# Side-chain changes in a nanobody against a Lentisphaera CoA-binding domain

The starting design was a 118-residue nanobody (VHH) directed at a CoA-binding domain-containing protein from Lentisphaera. All structures and binding outcomes here were computed, and none was measured in the lab.

Target sequence (possibly one domain of the protein): MKTTLIIGATPRPSSYANKAMLELEEHGHKTLLYNPLGRAIDDRKIHTEIAQISEPVDTITLYVRPARLQPIVEELIALKPKRIIFNPGTEDADIMQSFKDSEIEALEACTLVMLRTGQY

Starting design: EVQLVESGGGLVQPGGSLRLSCAASDYDLSDGIDGWYRQAPGKGREFVAAINPEGFTMYADSVKGRFTISRDNSKNTVYLQMNSLRAEDTAVYYCAAFPMDRRGLSYWGQGTQVTVSS

Computed backbone of the complex, before any changes:
């Protein structure tokens, strides 16, 4: 079980972030959901600020563009996850280096592919 | 009935190349995640490579830079180009498909043997 923080959680069923949330839960992983817009996803708790997260985080998975990520990079580093996953379209070399410099494994990967193929 | 049929396996010398093919019937490979796995004698099945509907690819560390997965949607076929083959690559290679619309469902081929030997 790997507690996973989803950056860019959304109620839209067609989004990869929503599909990843559901599949993570079906694989027995605890999900923590972050979106500054705070749109409801059924009965799930949505964090609108990273500071609201007080539980240990094993993995962060990213579903936001680099411009949306940049303002929260230091807060994410402060969570001290073991790894952070840059899903397609979220990659930025300088941002990824900031995580690597803090000894956080930074992966260019697709969370859904990792789950379906047994690589999570 | 969904069928995945692998072909292209064989005997090859170290450093050689092979191209595996997996043709699907009764299932559109572009509707999910497609992958290659392998199983050497006495070992568990091992992930090799995968491709998703948008064309994003992933590889096991042991094959990165040597193997390339691709899909031709017009032929409903997924490929594995294997270069710089090593003895450790000897295995039965299986094609797998994971439909995006059904979590937990997978389809598998019967496998094709790849043997890397002098």
């Amino acid at each position: 079980m790997k507690t996973t923080l989803i950056i860019g959680a959304t109620p839209r069923p067609s989004s990869y972030a929503n599909k990843a949330m559901l599949e993570l839960e079906e694989h027995g992983h605890k999900t923590l959901l972050y979106n500054p817009l705070g749109r409801a996803i059924d009965d799930r708790k949505i964090h609108t600020e990273i500071a609201q997260i007080s539980e240990p985080v094993d993995t962060i998975t990213l579903y936001v563009r680099p411009a949306r990520l940049q303002p929260i990079v230091e807060e994410l580093i402060a969570l001290k996850p073991k790894r952070i996953i840059f899903n397609p379209g979220t990659e930025d070399a300088d941002i990824m280096q900031s995580f690597k410099d803090s000894e956080i494994e930074a992966l260019e990967a697709c969370t859904l592919v990792m789950l379906r193929t047994g690589q999570y | 009935e969904v069928q995945l049929v692998e072909s292209g396996g064989g005997l090859v010398q170290p450093g050689g190349s092979l191209r595996l093919s997996c043709a699907a019937s009764d299932y559109d490979l572009s509707d999910g995640i497609d992958g290659w796995y392998r199983q050497a004698p006495g070992k568990g099945r091992e992930f090799v490579a995968a491709i998703n509907p948008e064309g994003f690819t992933m590889y096991a560390d042991s094959v990165k830079g040597r193997f390339t997965i691709s899909r031709d949607n017009s032929k409903n076929t997924v490929y594995l180009q294997m270069n710089s083959l090593r003895a450790e690559d000897t295995a039965v290679y299986y094609c797998a498909a994971f439909p995006m619309d059904r979590r937990g469902l997978s389809y598998w081929g019967q496998g094709t043997q790849v043997t890397v030997s002098s």

Numbering runs sequentially along each chain and follows no antibody scheme.

The binder sat across a largely helical surface. Its I33 (CDR1) lay against target V113 and R116, while framework residues Y37 and F47 met target T117. In CDR2, E54 hydrogen-bonded to target Y16, F56 covered the target's loop residues P88, A109 and C110, and M58 rested on target A109, V113 and M114. The CDR3 backbone at F98, P99 and M100 hydrogen-bonded to target R116, and binder R103 formed a salt bridge with target E26.

Each candidate was compared with its parent, the best design up to that point. Changes always refer to binder residues.

## M58->P

Due to M58->P, the predicted interaction was severely undermined. Methionine had spread over target A109, V113 and M114, whereas the proline candidate could not be placed reliably on the target. Proline lacks that reach and restricts the backbone, and either could have upset CDR2. M58 stayed.

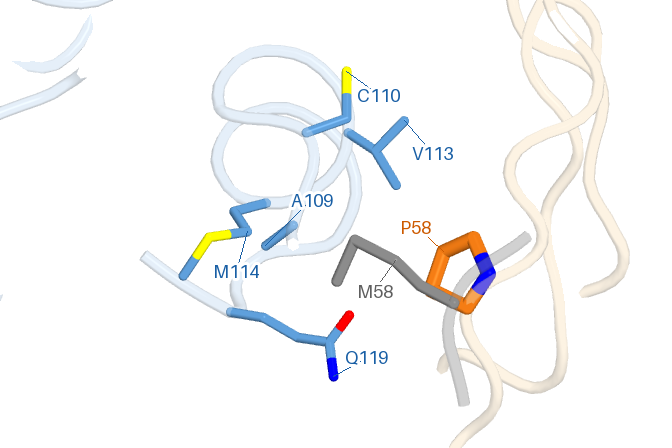
M58->P near target A109, V113 and M114, with the old side chain in gray, the new one in orange and target residues in blue. In every panel, a dashed line is a polar contact in that particular model; some don't hold up in repeat predictions, and the text doesn't count them.

## R103->E

Predicted affinity following R103->E decreased relative to the parent. Arginine had lain along target E23 and E26, pairing with the latter. Glutamate found a hydrogen bond to target H27, but it brought negative charge close to both acids, and binder Y37 lost its packing on target T117. Trading attraction for repulsion was the likely cost, and R103 was retained.

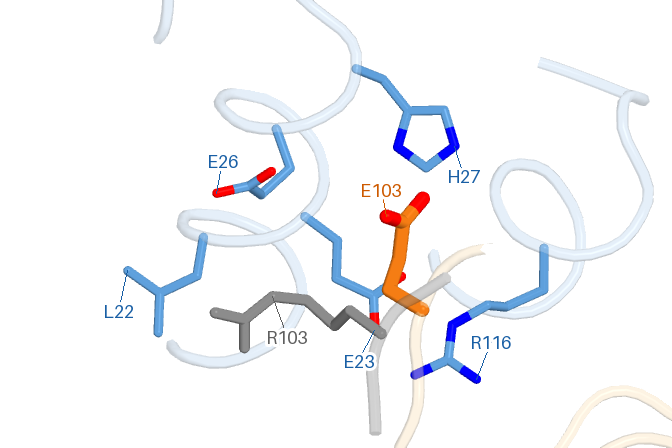
R103->E beside target E23, E26 and H27.

## I33->V

I33->V was a predicted loss for binding. Isoleucine had reached both V113 and R116 on the target helix, but valine, one carbon smaller, reached only V113. The extra carbon apparently helped fill the space in this pose, and the parent stood.

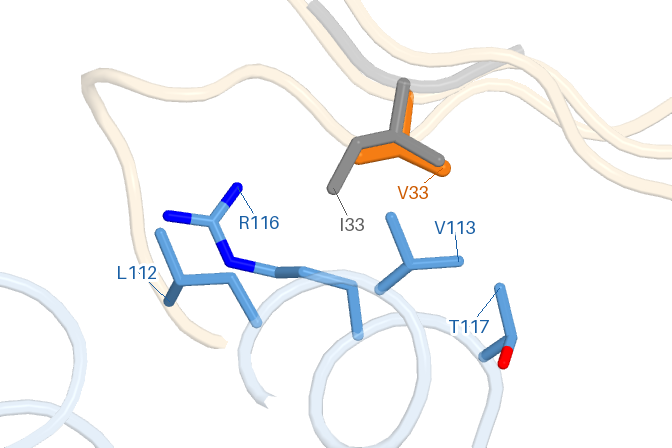
I33->V facing target V113 and R116.

## I33->Y, F56->L and R103->T

According to the prediction, I33->Y, F56->L and R103->T together made the binder much worse at holding the target. No dependable pose emerged. The candidate added bulk by target V113, removed the ring over target P88 and gave up the charge facing target E26. Blame could not be assigned to any one change, and all were dropped.

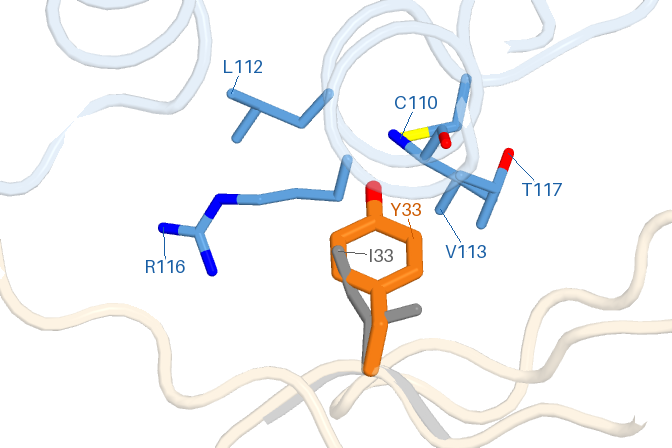
I33->Y near target L112, V113 and R116, with the candidate laid onto the parent's pose.

## R103->F

Set against the parent, the R103->F candidate was expected to bind more weakly. Phenylalanine still lay against target E23 and E26, and binder I33 picked up target L112, but the salt bridge was gone. Covering these acids seemed a poor substitute for pairing with them, so arginine stayed.

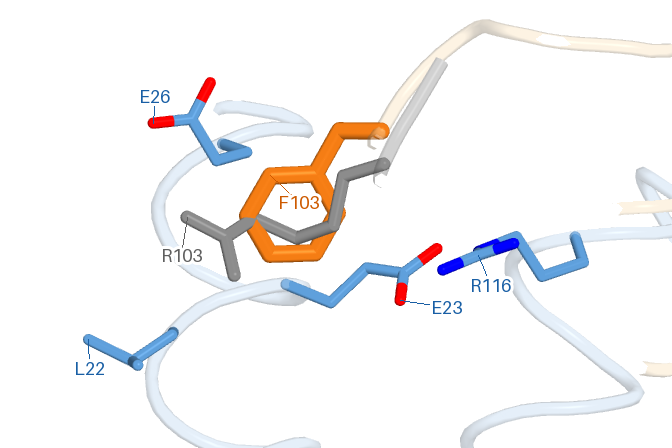
R103->F beside target E23 and E26.

## F98->Y

With F98->Y, the modelled interaction was essentially undisturbed. Either ring lay against target R116, with the same backbone hydrogen bond. Elsewhere, binder I33 gained target L112 and binder M100 gained target Y16 and K19, to no clear benefit. The parent was kept.

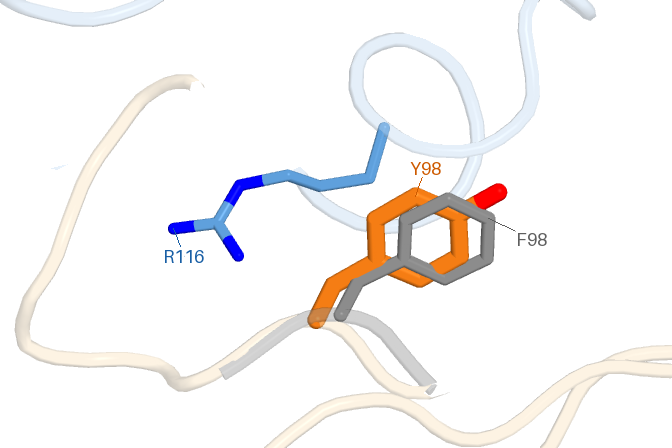
F98->Y next to target R116.

## M100->N

Computed affinity fell sharply following M100->N. Methionine's only steady contact had been a backbone hydrogen bond to target R116, which asparagine could in principle also make, yet the candidate found no trustworthy pose. The contacts did not explain this. A short polar side chain may have been ill suited to the surface near target Y16 and L112, and the change was discarded.

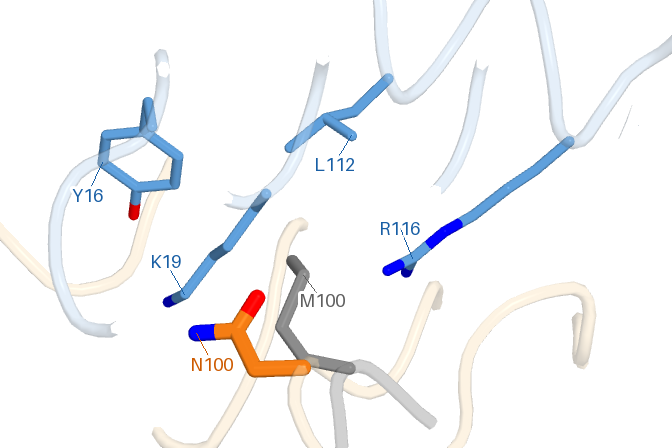
M100->N among target Y16, K19, L112 and R116.

## F56->P

F56->P counted as a loss for predicted binding. Proline kept target P88 but gave up A109 and C110. Binder M100 gained target Y16, K19 and L112, while binder I33, Y37 and F47 lost contacts with target R116 or T117. The smaller ring seemed to support this pose less well, and F56 stayed.

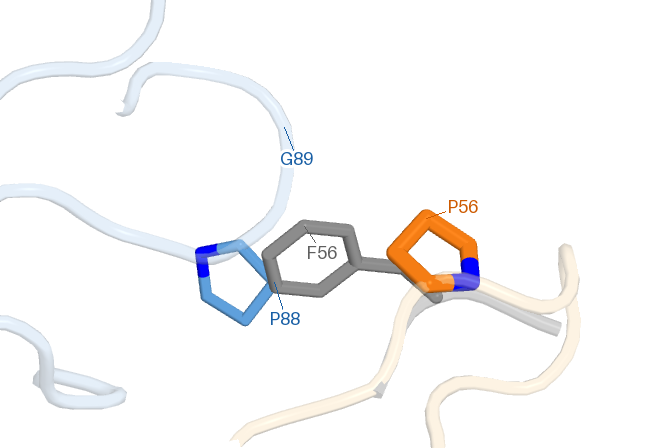
F56->P near target P88 and G89, with the parent laid onto the new pose.

## I33->K and R103->Y

The pair I33->K and R103->Y was predicted to leave the binder far less able to hold the target, and no credible pose was found. Lysine would have put positive charge near target V113 and R116, and tyrosine could not replace the salt bridge to target E26. Their effects could not be separated, and neither was kept.

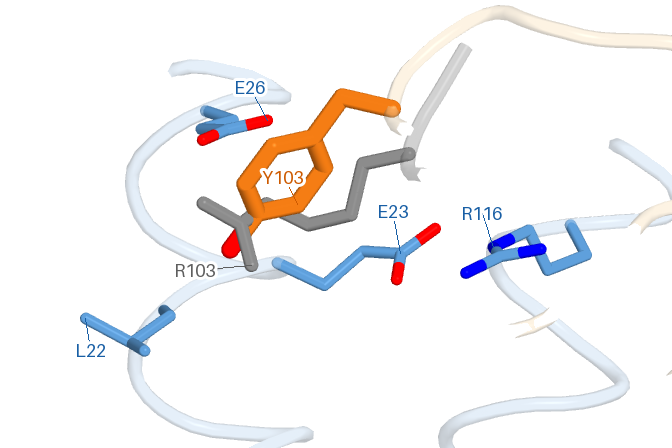
R103->Y near target E23 and E26, with the candidate laid onto the parent's pose.

## N52->I

Against the parent, the N52->I candidate was predicted to bind more tightly. This CDR2 asparagine had only grazed target Y16, C110 and V113, and isoleucine also brushed P88. Binder I33, M58 and M100 gained packing on target L112, C110 and Y16, respectively, although hydrogen bonds from binder Y37 and M100 were lost. A hydrophobic side chain probably suited this mostly nonpolar patch better than an amide. The candidate became the parent.

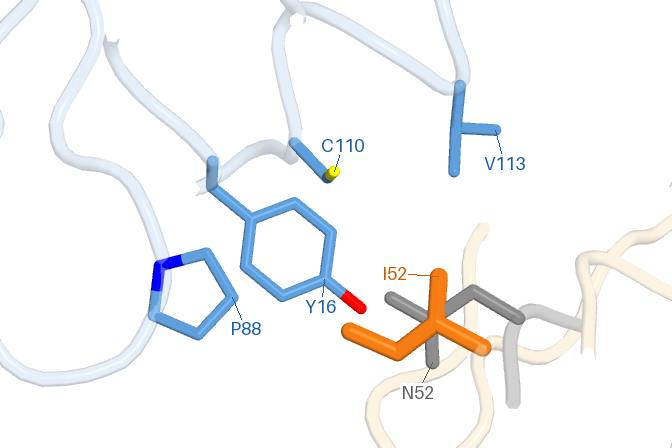
N52->I among target Y16, P88, C110 and V113.

## I52->S

Due to I52->S, the modelled interaction was weakened. Of isoleucine's light contacts, serine kept only target V113, and binder M58 came away from target A109 and C110. This again suggested a preference for nonpolar bulk here, and I52 was retained.

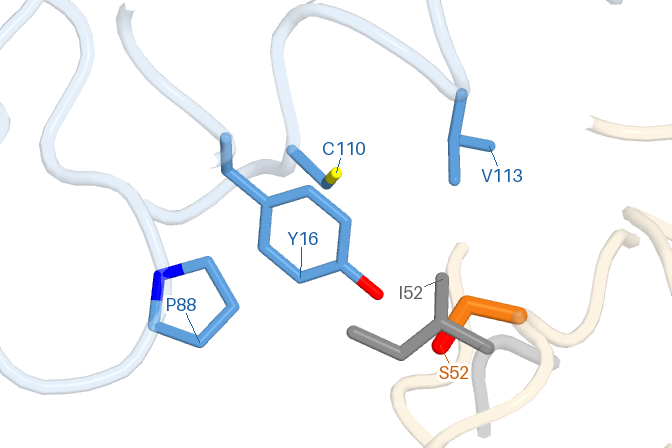
I52->S among target Y16, P88, C110 and V113.

## A50->M

Expected affinity decreased following A50->M. Alanine, in CDR2, had just skimmed target V113. Methionine packed against both V113 and T117, but binder Y37 lost its own contact with T117. The longer side chain may have crowded its neighbor, and the parent was unchanged.

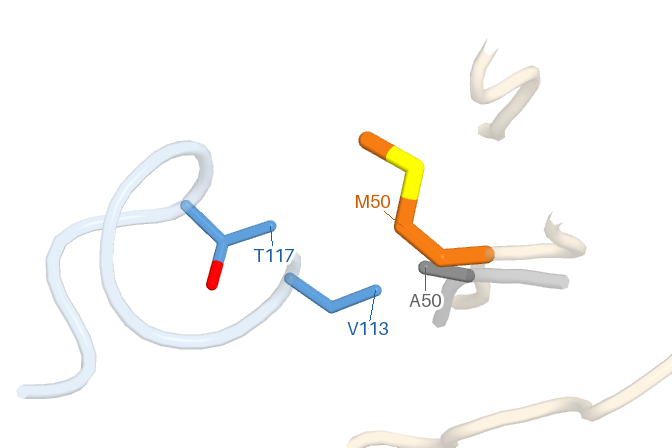
A50->M facing target V113 and T117.

## F98->Y with I52 in place

On this parent, F98->Y was a predicted gain for binding. Position 98 kept its packing and backbone hydrogen bond with target R116, while binder M100 recovered the backbone bond to R116 that had disappeared with N52->I. Tyrosine may have helped indirectly by settling CDR3, which would fit its neutral effect earlier, when that bond was intact. Y98 was carried forward.

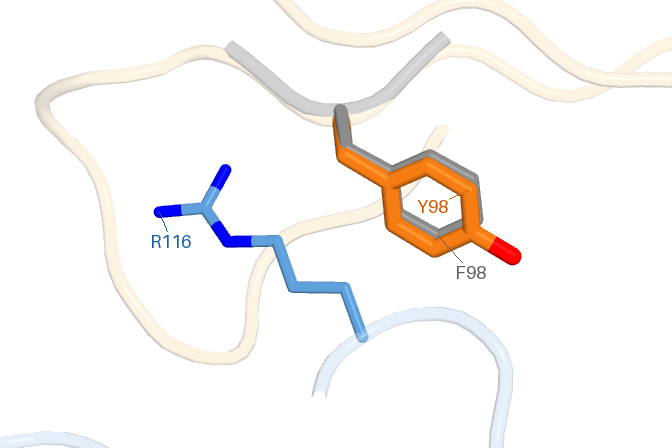
F98->Y next to target R116.

## A50->M, F56->Q and L105->F

According to the prediction, A50->M, F56->Q and L105->F made the binder much worse at holding the target. The pose shifted, so that M50 met target P88 instead of V113, and Q56 left the loop patch to graze target R116. Position 105, in CDR3, made no lasting contact as either residue. Binder Y37 and F47 lost target T117, and binder I33 lost target L112. No single cause could be isolated, and the set was dropped.

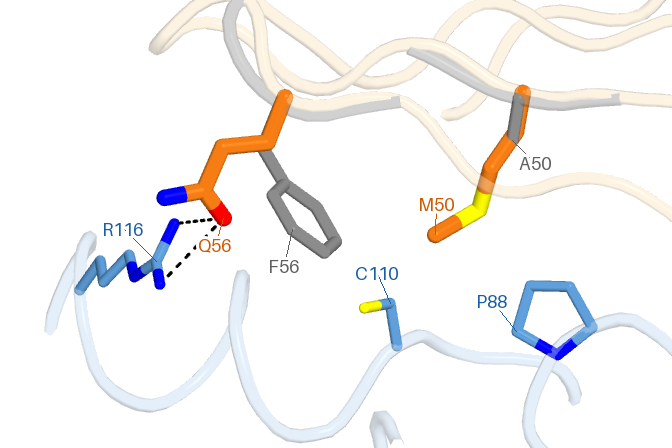
F56->Q and A50->M near target P88, C110 and R116, with the parent laid onto the new pose.

## F56->Q

The F56->Q candidate was computed to bind far more weakly than the parent. Glutamine held target P88 but not A109 or C110. Binder F47 gained target V113, while binder M100 lost its backbone bond to target R116. With the rest of this parent unchanged, a flexible amide apparently could not replace the ring's nonpolar surface. F56 stayed.

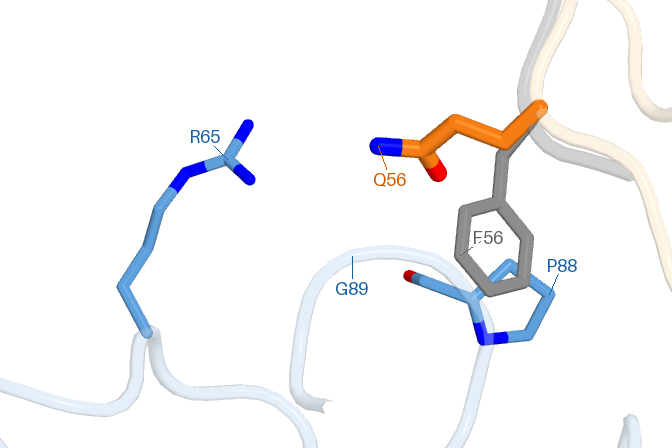
F56->Q near target R65, P88 and G89, with the parent laid onto the new pose.

## D28->T and F56->Q

Due to D28->T and F56->Q, the predicted interaction was badly undermined. Position 28, in CDR1, had no consistent target contact before or after. Q56 again kept only target P88, and binder F47 again gained target V113. The resemblance to F56->Q alone pointed to the missing ring, and neither change was kept.

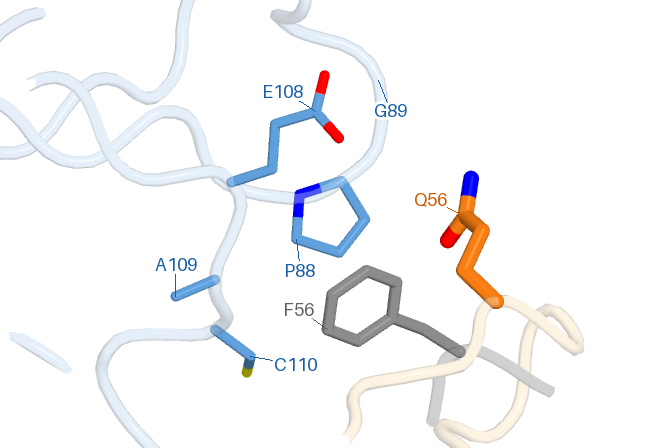
F56->Q beside target P88, A109 and C110.

## A50->M with Y98 in place

Predicted affinity dropped steeply following A50->M on this parent. Methionine again packed on target V113 and T117, but binder Y98 and M100 both lost their backbone bonds to target R116, and binder I33 lost target L112. Added bulk in this pose seemed to pry CDR3 from the helix, so A50 stayed.

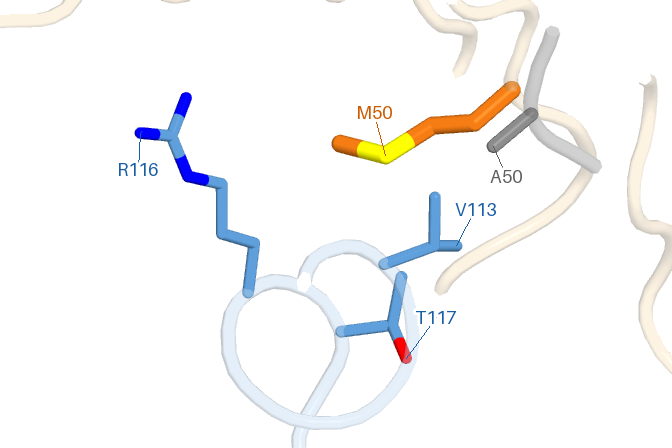
A50->M facing target V113, R116 and T117.

## A50->M, F56->Q and Y98->F

The combination of A50->M, F56->Q and Y98->F was a gain for predicted binding. The binder moved into a different pose. M50 now packed on target C110 and V113, Q56 only brushed target P88 and G89, and binder I52 and M58 took over P88, with M58 also reaching target E91. F98 lost the backbone bond to target R116 but spread across V113, R116 and T117. Binder F47 left target T117 and Q119, and binder I33 left target L112.

A50->M and F56->Q had each been unfavorable alone, so the benefit appeared to belong to the combination. The shift plausibly gave methionine room while other residues covered the patch that F56 had vacated. This candidate became the parent.

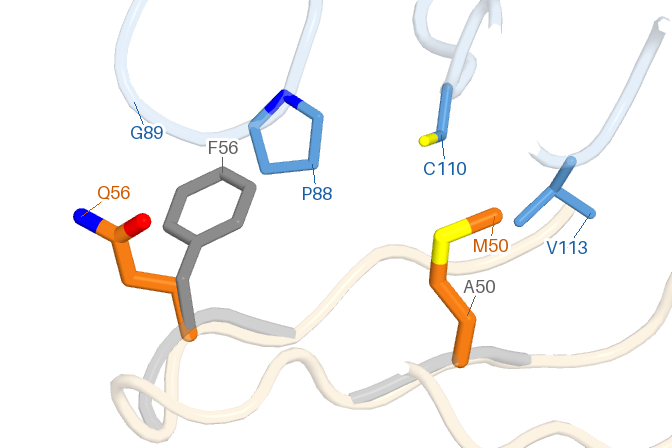
F56->Q and A50->M near target P88, G89, C110 and V113, with the parent laid onto the new pose.

## M100->L and L105->S

Together, M100->L and L105->S were predicted to make the binder better at holding the target. Leucine kept methionine's packing on target Y16 and K19 and its backbone bond to K19, but did not reach L112. Serine preserved the backbone bond from position 105 to target R116, while binder R102 lost its own. These contacts did not account for the gain, and neither change could be credited alone. Both were carried forward.

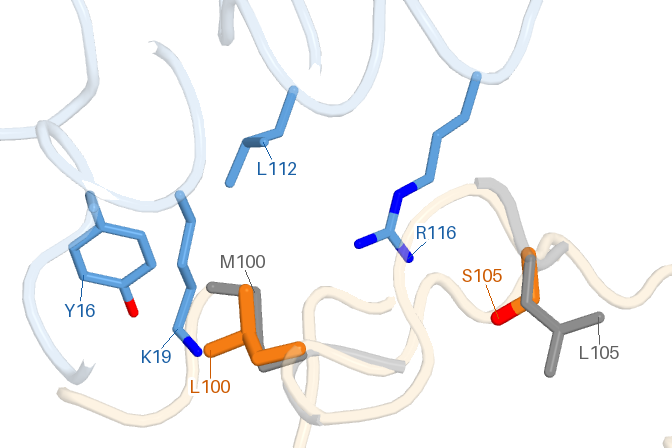
M100->L and L105->S near target Y16, K19, L112 and R116.

## The final design

The last candidate was the best overall, with a confidently modelled interface and predicted binding far better than at the start. It carried A50->M, N52->I, F56->Q, M100->L and L105->S, with position 98 back at phenylalanine.

Final sequence: EVQLVESGGGLVQPGGSLRLSCAASDYDLSDGIDGWYRQAPGKGREFVAMIIPEGQTMYADSVKGRFTISRDNSKNTVYLQMNSLRAEDTAVYYCAAFPLDRRGSSYWGQGTQVTVSS

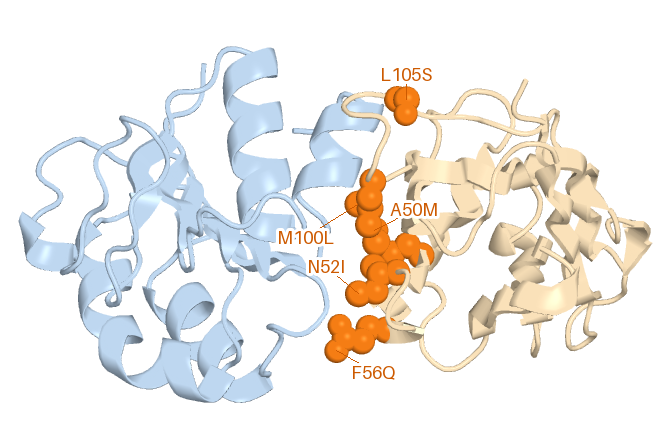
The final complex, with the target in pale blue, the binder in pale orange and side chains that differ from the start as orange spheres.

## What the target wanted from a binder

The predictions favored nonpolar cover over target P88, A109, C110 and V113, supplied in the final pose by binder I33, M50, I52 and M58. They also favored an aromatic residue at binder position 98 against target R116 and a hydrophobic one at 100 by target Y16 and K19. Binder W108 added packing on target T117.

Polar contacts surrounded this core. The CDR3 backbone bonded to target R116 through P99 and S105, to K19 through L100 and to E23 through G104. Binder E54 hydrogen-bonded to target Y16, and framework K64 paired with target E108. Binder R103 paired with target E26, and its positive charge was preferred to an acid or a phenyl ring.

The predictions disfavored proline at binder positions 56 and 58, small polar residues at 52 and 100, and shortening I33. Positions 50 and 56 appeared to depend on the pose: alanine and phenylalanine suited the original one, while methionine and glutamine were favored only together, alongside F98, in the shifted one.